A protein surface made of exposed strands and a short polar helix poses a mixed chemical problem: a partner must satisfy backbone groups, accommodate charges and find enough nonpolar surface to bury. Such a site, on a 2Fe-2S iron-sulfur cluster binding domain-containing protein from Eubacteriales, was the target of a nanobody design. All structures and outcomes described here were computed, and none was confirmed by experiment.

Target sequence: MNDYRITDGATGEAFLCHSDENLLAAMRRSGKGPIKTGCFGGGCGVCKVRISDGRYHVFKKMSRAHISPEEEEQSIVLACCVKPLSNITLIKA

Starting nanobody, numbered sequentially rather than by an antibody scheme: QVQLQESGGGLVQPGGSLRLSCAASGRISRLTAVSWFRQAPGKEREFVAVALWNADDAFYADSVQGRFTVSRDDAKNTVYLQMNSLKPEDTAVYYCAINLKGPDGVVDSYWGQGTQVTVSA

The predicted pose of the binder on its target:
């Protein structure tokens, strides 16, 4: 199991995400990142982030009610649907 | 296939200004966000700002908020970073980058060569 360093681009704050862990789970476990504790119950619509740098896999289909094709082209994703493949820099969308 | 070229770096005094350009060649969507990063010697590369396809939207790192401004010229396929009130800690190589989705569903980053900005008395 590989650990990747996830950095909040706004603040420079970093936390670890396991390679088989989604980004939202890593934020909740560490208490760090742009998504605050108000995103309970896996409400994916409020977990939007922008990936500014890094390699990632969208492992779960993202609803177009939450992520438009235009947003996805801008690297806006639902943090619960994404796993890292490298160190990541992200910001709140 | 896509190539990014930064320009506009140089030597400037503290408090001065520079405007960086990131020209994209090759096929990219006008919807593609363009990010600026910088790397100082001995430090990790850090996010600076992102220019969205909509010229009214941008996001900035806290360390540059209020001093740096991004803009786009979609006709020229170019993004600008206006840097004002420059400080010695802004000294770095500045890069622009985009993220593109490959056919395997993996999204990856593509980087320019960088342009040096030096802020010193």
């Amino acid at each position: 199991m590989n650990d990747y360093r996830i950095t909040d681009g706004a603040t420079g704050e970093a936390f670890l995400c396991h390679s088989d862990e989604n980004l939202l789970a890593a934020m909740r476990r560490s208490g760090k990142g742009p998504i605050k504790t108000g995103c309970f119950g896996g409400g994916c619509g409020v977990c939007k982030v922008r990936i500014s740098d890094g390699r990632y896999h969208v492992f779960k289909k993202m609803s177009r009610a939450h992520i438009s094709p235009e947003e996805e082209e801008q690297s806006i994703v639902l943090a619960c649907c994404v796993k890292p493949l490298s160190n990541i820099t992200l910001i709140k969308a | 296939q896509v190539q990014l070229q930064e320009s506009g770096g140089g030597l400037v005094q503290p408090g001065g200004s520079l405007r960086l350009s990131c020209a994209a060649s090759g096929r990219i969507s006008r919807l593609t966000a363009v990010s600026w990063f910088r790397q100082a010697p001995g430090k990790e590369r850090e996010f600076v700002a992102v220019a969205l396809w909509n010229a009214d939207d941008a996001f900035y790192a806290d360390s540059v908020q209020g001093r740096f401004t991004v803009s786009r010229d979609d006709a020229k396929n170019t993004v600008y970073l206006q840097m004002n009130s420059l400080k010695p800690e802004d000294t770095a190589v500045y890069y622009c980058a985009i993220n593109l989705k490959g056919p395997d569903g993996v999204v990856d980053s593509y980087w320019g060569q960088g342009t040096q900005v030096t802020v010193s008395a």

In the starting model, CDR3 ran along target G54 to Y56, while CDR1 met the helix bearing target E70, E73 and Q74. Binder F37, F47 and F59 covered a patch around target S52, T89 and I91. Each mutant was built on and compared with the template, the best design to that point.

The S109->L mutant was predicted to bind worse. The CDR3 serine had hydrogen-bonded to target D53 and the backbone of target G54. The mutant could not be placed reliably, but removing a hydroxyl from these polar surroundings was a plausible cost.

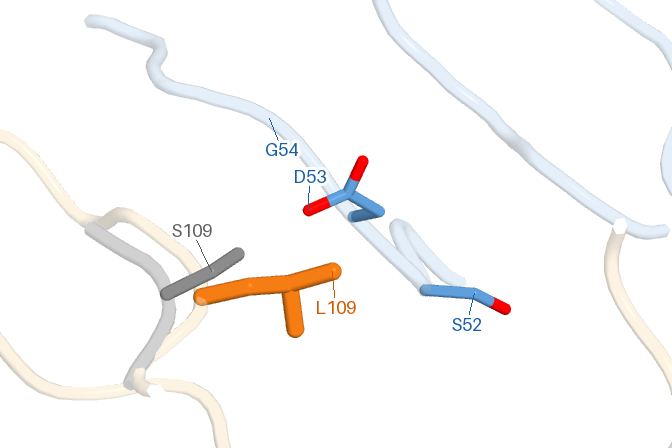
S109->L overlaid on the template's pose near target S52, D53 and G54, with the old side chain gray, the new orange and target residues blue. Only one of the repeated predictions is pictured each time, with dashes for its possible hydrogen bonds; the text counts only contacts that most of the models share.

S29->Y/L31->R/S35->Q/V107->L gave a large predicted loss. In the template, binder S29 hydrogen-bonded to target E73, L31 rested on target E70, S35 grazed target S52, and V107 paired with target Y56. With no dependable model of the complex, blame could not be assigned.

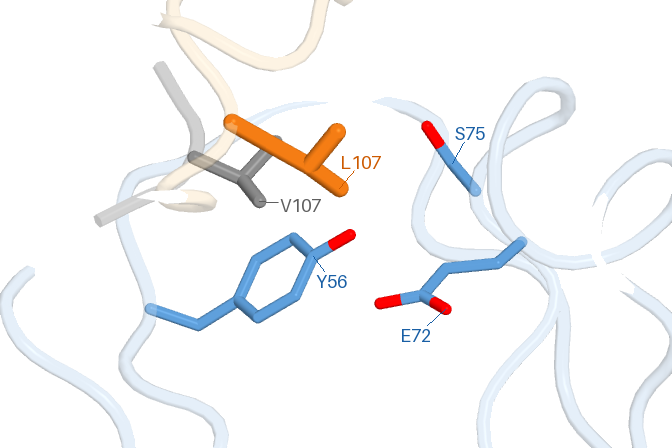
V107->L overlaid on the template's pose near target Y56, E72 and S75.

V50->I was computed to be favorable and became the template. This CDR2 side chain moved its contact from target R50 to I91, suggesting that the added carbon reached a better hydrophobic partner. Binder F59 also gained contact with target K92, and binder G105 formed a backbone hydrogen bond with target V58.

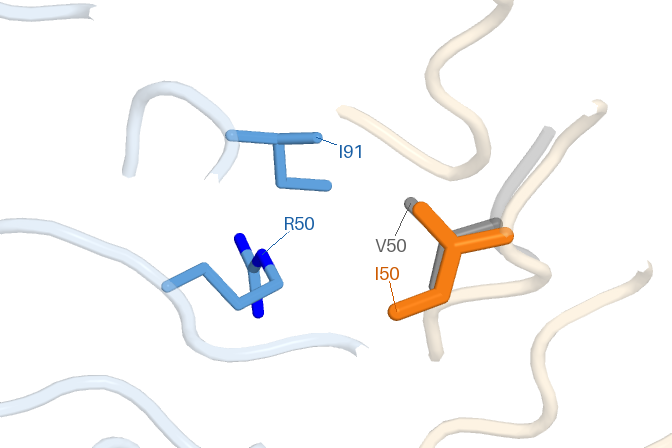
V50->I with target R50 and I91.

S35->Y was expected to be a weaker binder. The CDR1 serine's hydrogen bond to the backbone of target S52 gave way to ring contacts with target R50 and S52, and binder W111 lost its hydrogen bond to target D53. The extra bulk apparently did not repay the polar losses.

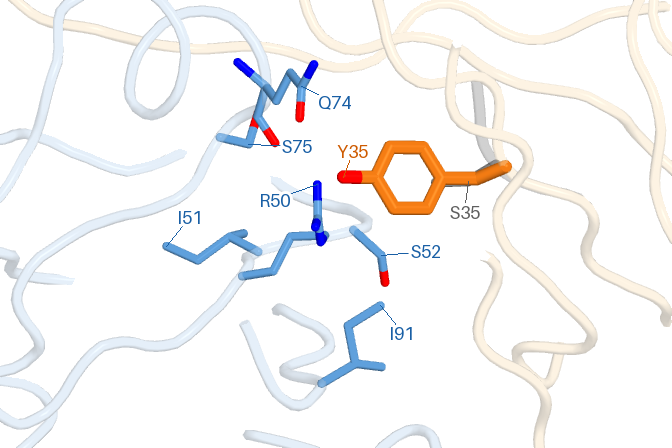
S35->Y with target R50, S52 and their neighbors.

S35->D/N54->A/N99->T/V106->M was predicted to be strongly deleterious. Binder S35 and N99 had hydrogen-bonded to the target backbone at S52 and I51, V106 had touched target R55 and L85, and N54 had been peripheral. No reliable pose emerged, though a carboxylate near the target backbone was one possible liability.

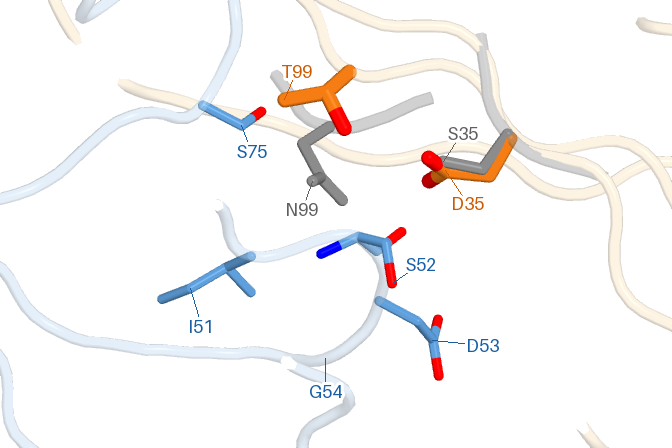
N99->T and S35->D overlaid on the template's pose near target I51, S52, D53 and S75.

S109->T was predicted to be neutral, and the template kept serine. Threonine preserved the hydrogen bond to the backbone of target G54 but replaced the one to target D53 with packing, apparently an even exchange. Binder W111 also lost its bond to that aspartate.

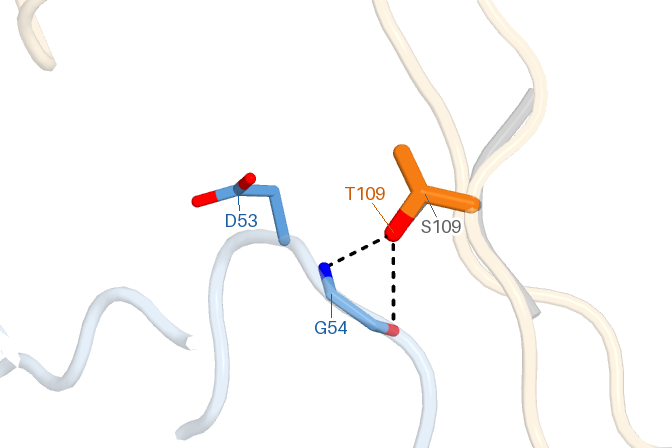
S109->T with target D53 and G54.

N99->L brought a large predicted gain and was carried forward. The CDR3 asparagine had hydrogen-bonded to target S75 and the backbone of target I51; leucine instead lay against target I51, S52, D53 and Y56. Binder D104 added a backbone hydrogen bond with target H57. An amide must shed water to enter an interface, and its new bonds may only refund that cost, so burying a hydrocarbon of similar size was probably more profitable.

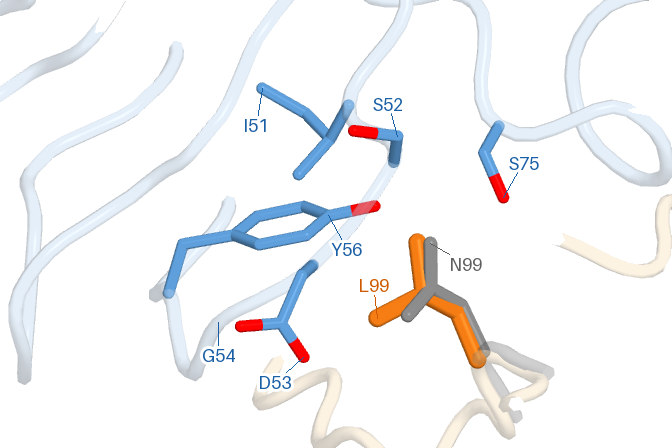
N99->L among target I51, S52, D53, Y56 and S75.

K101->R left predicted binding essentially unchanged and was not adopted. Both CDR3 side chains formed a salt bridge with target E72. Arginine added a hydrogen bond to that residue's backbone, without evident benefit.

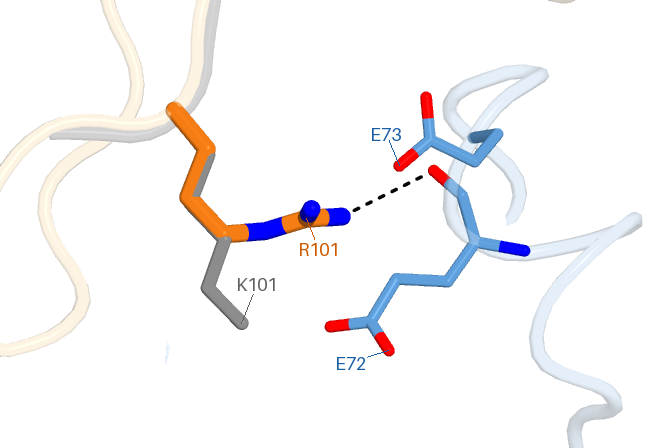
K101->R with target E72 and E73.

A33->N/L52->S/L99->N/S109->T was computed to be unfavorable. Binder N33 gained hydrogen bonds to target R50 and Q74, binder S52 bonded to target Q74, and T109 to target G54. Position 99, however, traded its packing for its former polar contacts. Since leucine alone had helped greatly there, this reversal was the likeliest cause.

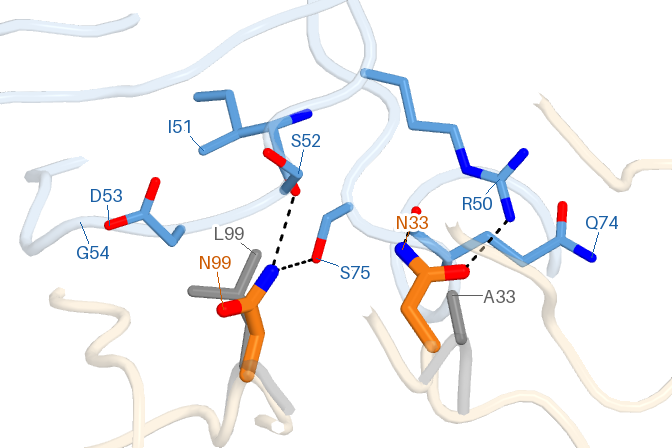
L99->N and A33->N with target R50, I51, Q74 and S75.

L52->S/D57->N/K101->R/S109->T was predicted to bind better and became the template. In CDR2, binder position 52 shifted from target R50 to Q74, while N57 made a backbone hydrogen bond with target R50 and another bond to Q74, where aspartate had held no lasting contact. Binder T109 engaged target G54 through both backbone and side chain, and R101 lost the salt bridge to target E72. Binder L31 and A33 also settled against target Q74. Closer enclosure of this glutamine may have helped, but the gain belonged to the set.

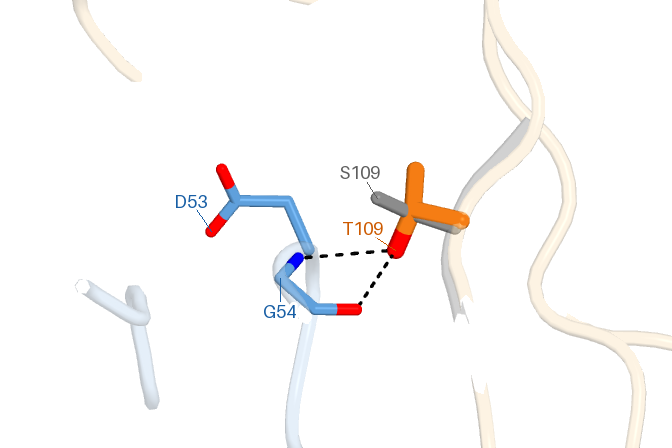
S109->T with target D53 and G54.

R101->N produced a predicted loss. Arginine had only brushed target E72, and asparagine found no regular partner, so direct contacts explained little. Binder L31 and A33 lost their packing against target Q74, hinting at an indirect effect.

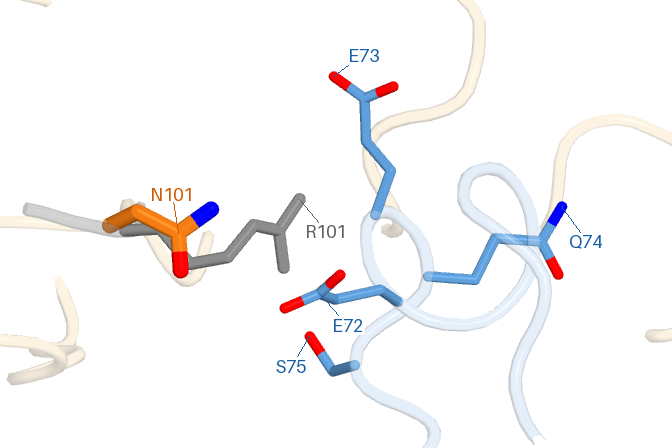
R101->N with target E72, E73, Q74 and S75.

The L31->N/T32->N/F59->Q/R101->Y mutant was predicted to bind worse. New hydrogen bonds joined binder N31 to target E73, Q59 to target R50 and K92, and Y101 to target E72, while position 32 stayed marginal. These bonds may have been worth less than the nonpolar cover that binder L31 and F59 had provided, including contacts with target Q74 and A10.

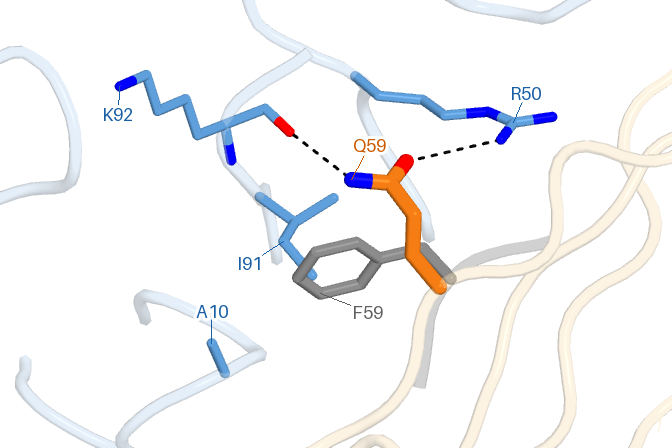
F59->Q with target A10, R50, I91 and K92.

The reversion T109->S was predicted to be deleterious. Serine restored hydrogen bonding to target D53 but gave up packing against it, and binder L31 and S52 lost contact with target Q74. The two residues had been equivalent earlier, so the value of threonine's methyl group seemingly depended on the other substitutions.

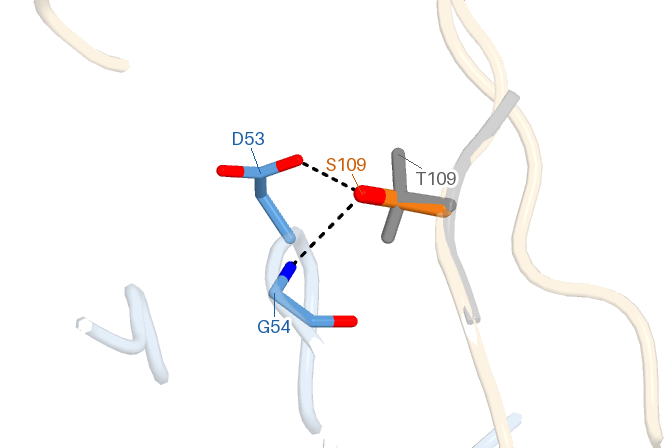
T109->S with target D53 and G54.

I50->V/S52->V/N57->D/R101->K was expected to be a weaker binder. Lysine recovered the salt bridge to target E72, but binder V50 no longer reached target S52, D57 lacked asparagine's hydrogen bonds, and V52 scarcely met target Q74. The ion pair apparently could not offset a loosened CDR2.

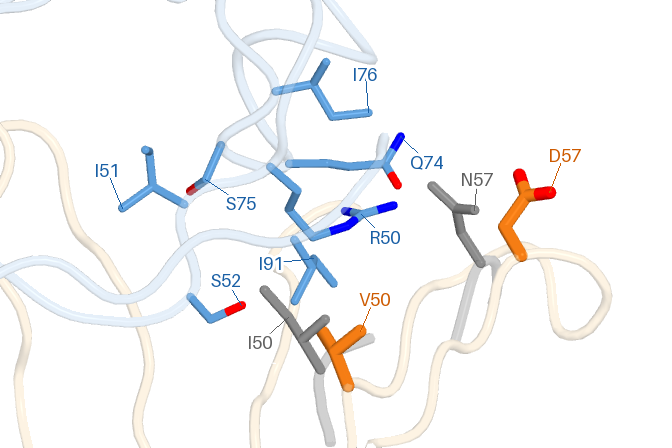
I50->V and N57->D with target R50, S52, Q74 and I91.

V107->L was computed to be strongly unfavorable. Like valine, leucine lay against target Y56 and kept the backbone hydrogen bond to it, so local contacts did not account for the penalty. Binder L31 and A33 lost their packing against target Q74, and S35 against target S52. Possibly the longer side chain shifted the nanobody, or valine's β-branching better supported an extended backbone.

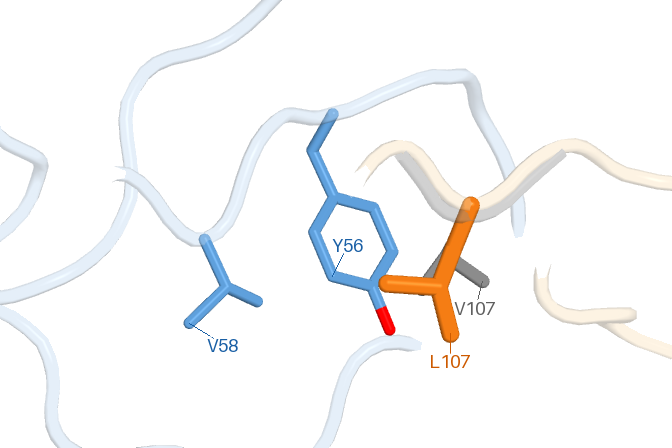
V107->L with target Y56 and V58.

A33->G/I50->V/R101->Y/G105->D was predicted to bind much worse, and its placement was uncertain. Binder A33 had contacted target Q74, I50 had met target R50 and S52, R101 had skimmed target E72, and G105 had paired with the backbone of target V58. Trimming two packing residues or restricting the loop at its glycine could each have contributed.

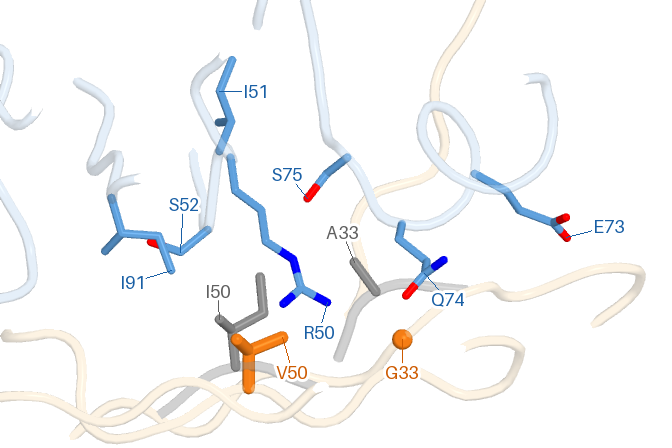
I50->V and A33->G overlaid on the template's pose near target R50, S52, Q74 and I91.

The best design overall therefore carried V50->I/L52->S/D57->N/N99->L/K101->R/S109->T and was expected to be a much stronger binder than the starting nanobody.

Final sequence: QVQLQESGGGLVQPGGSLRLSCAASGRISRLTAVSWFRQAPGKEREFVAIASWNADNAFYADSVQGRFTVSRDDAKNTVYLQMNSLKPEDTAVYYCAILLRGPDGVVDTYWGQGTQVTVSA

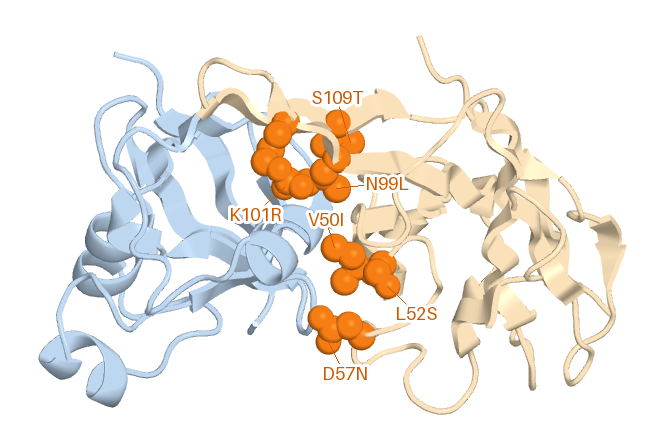
The final complex, with the target pale blue, the binder pale orange and side chains that differ from the start as orange spheres.

The predictions favored aliphatic side chains over the target's R50 to D53 strand, above all leucine at binder position 99 and also isoleucine at 50, alongside the retained aromatics F37, F47 and F59. They favored a CDR3 paired backbone to backbone with target G54, Y56 and V58, through threonine at 109, valine at 107 and glycine at 105. Around target Q74, the preferred binder combination was L31, A33, S52 and N57, although none of these was tested alone. Salt bridges from binder E44 and D108 to target R5 and R55 were present at start and finish but never probed.

The predictions disfavored leucine at binder positions 107 and 109, tyrosine in place of the small hydrogen-bonding serine at 35, and asparagine in place of a basic residue at 101. Mutants that gained side-chain hydrogen bonds at the expense of established nonpolar packing were also predicted to bind worse, however polar this surface appeared.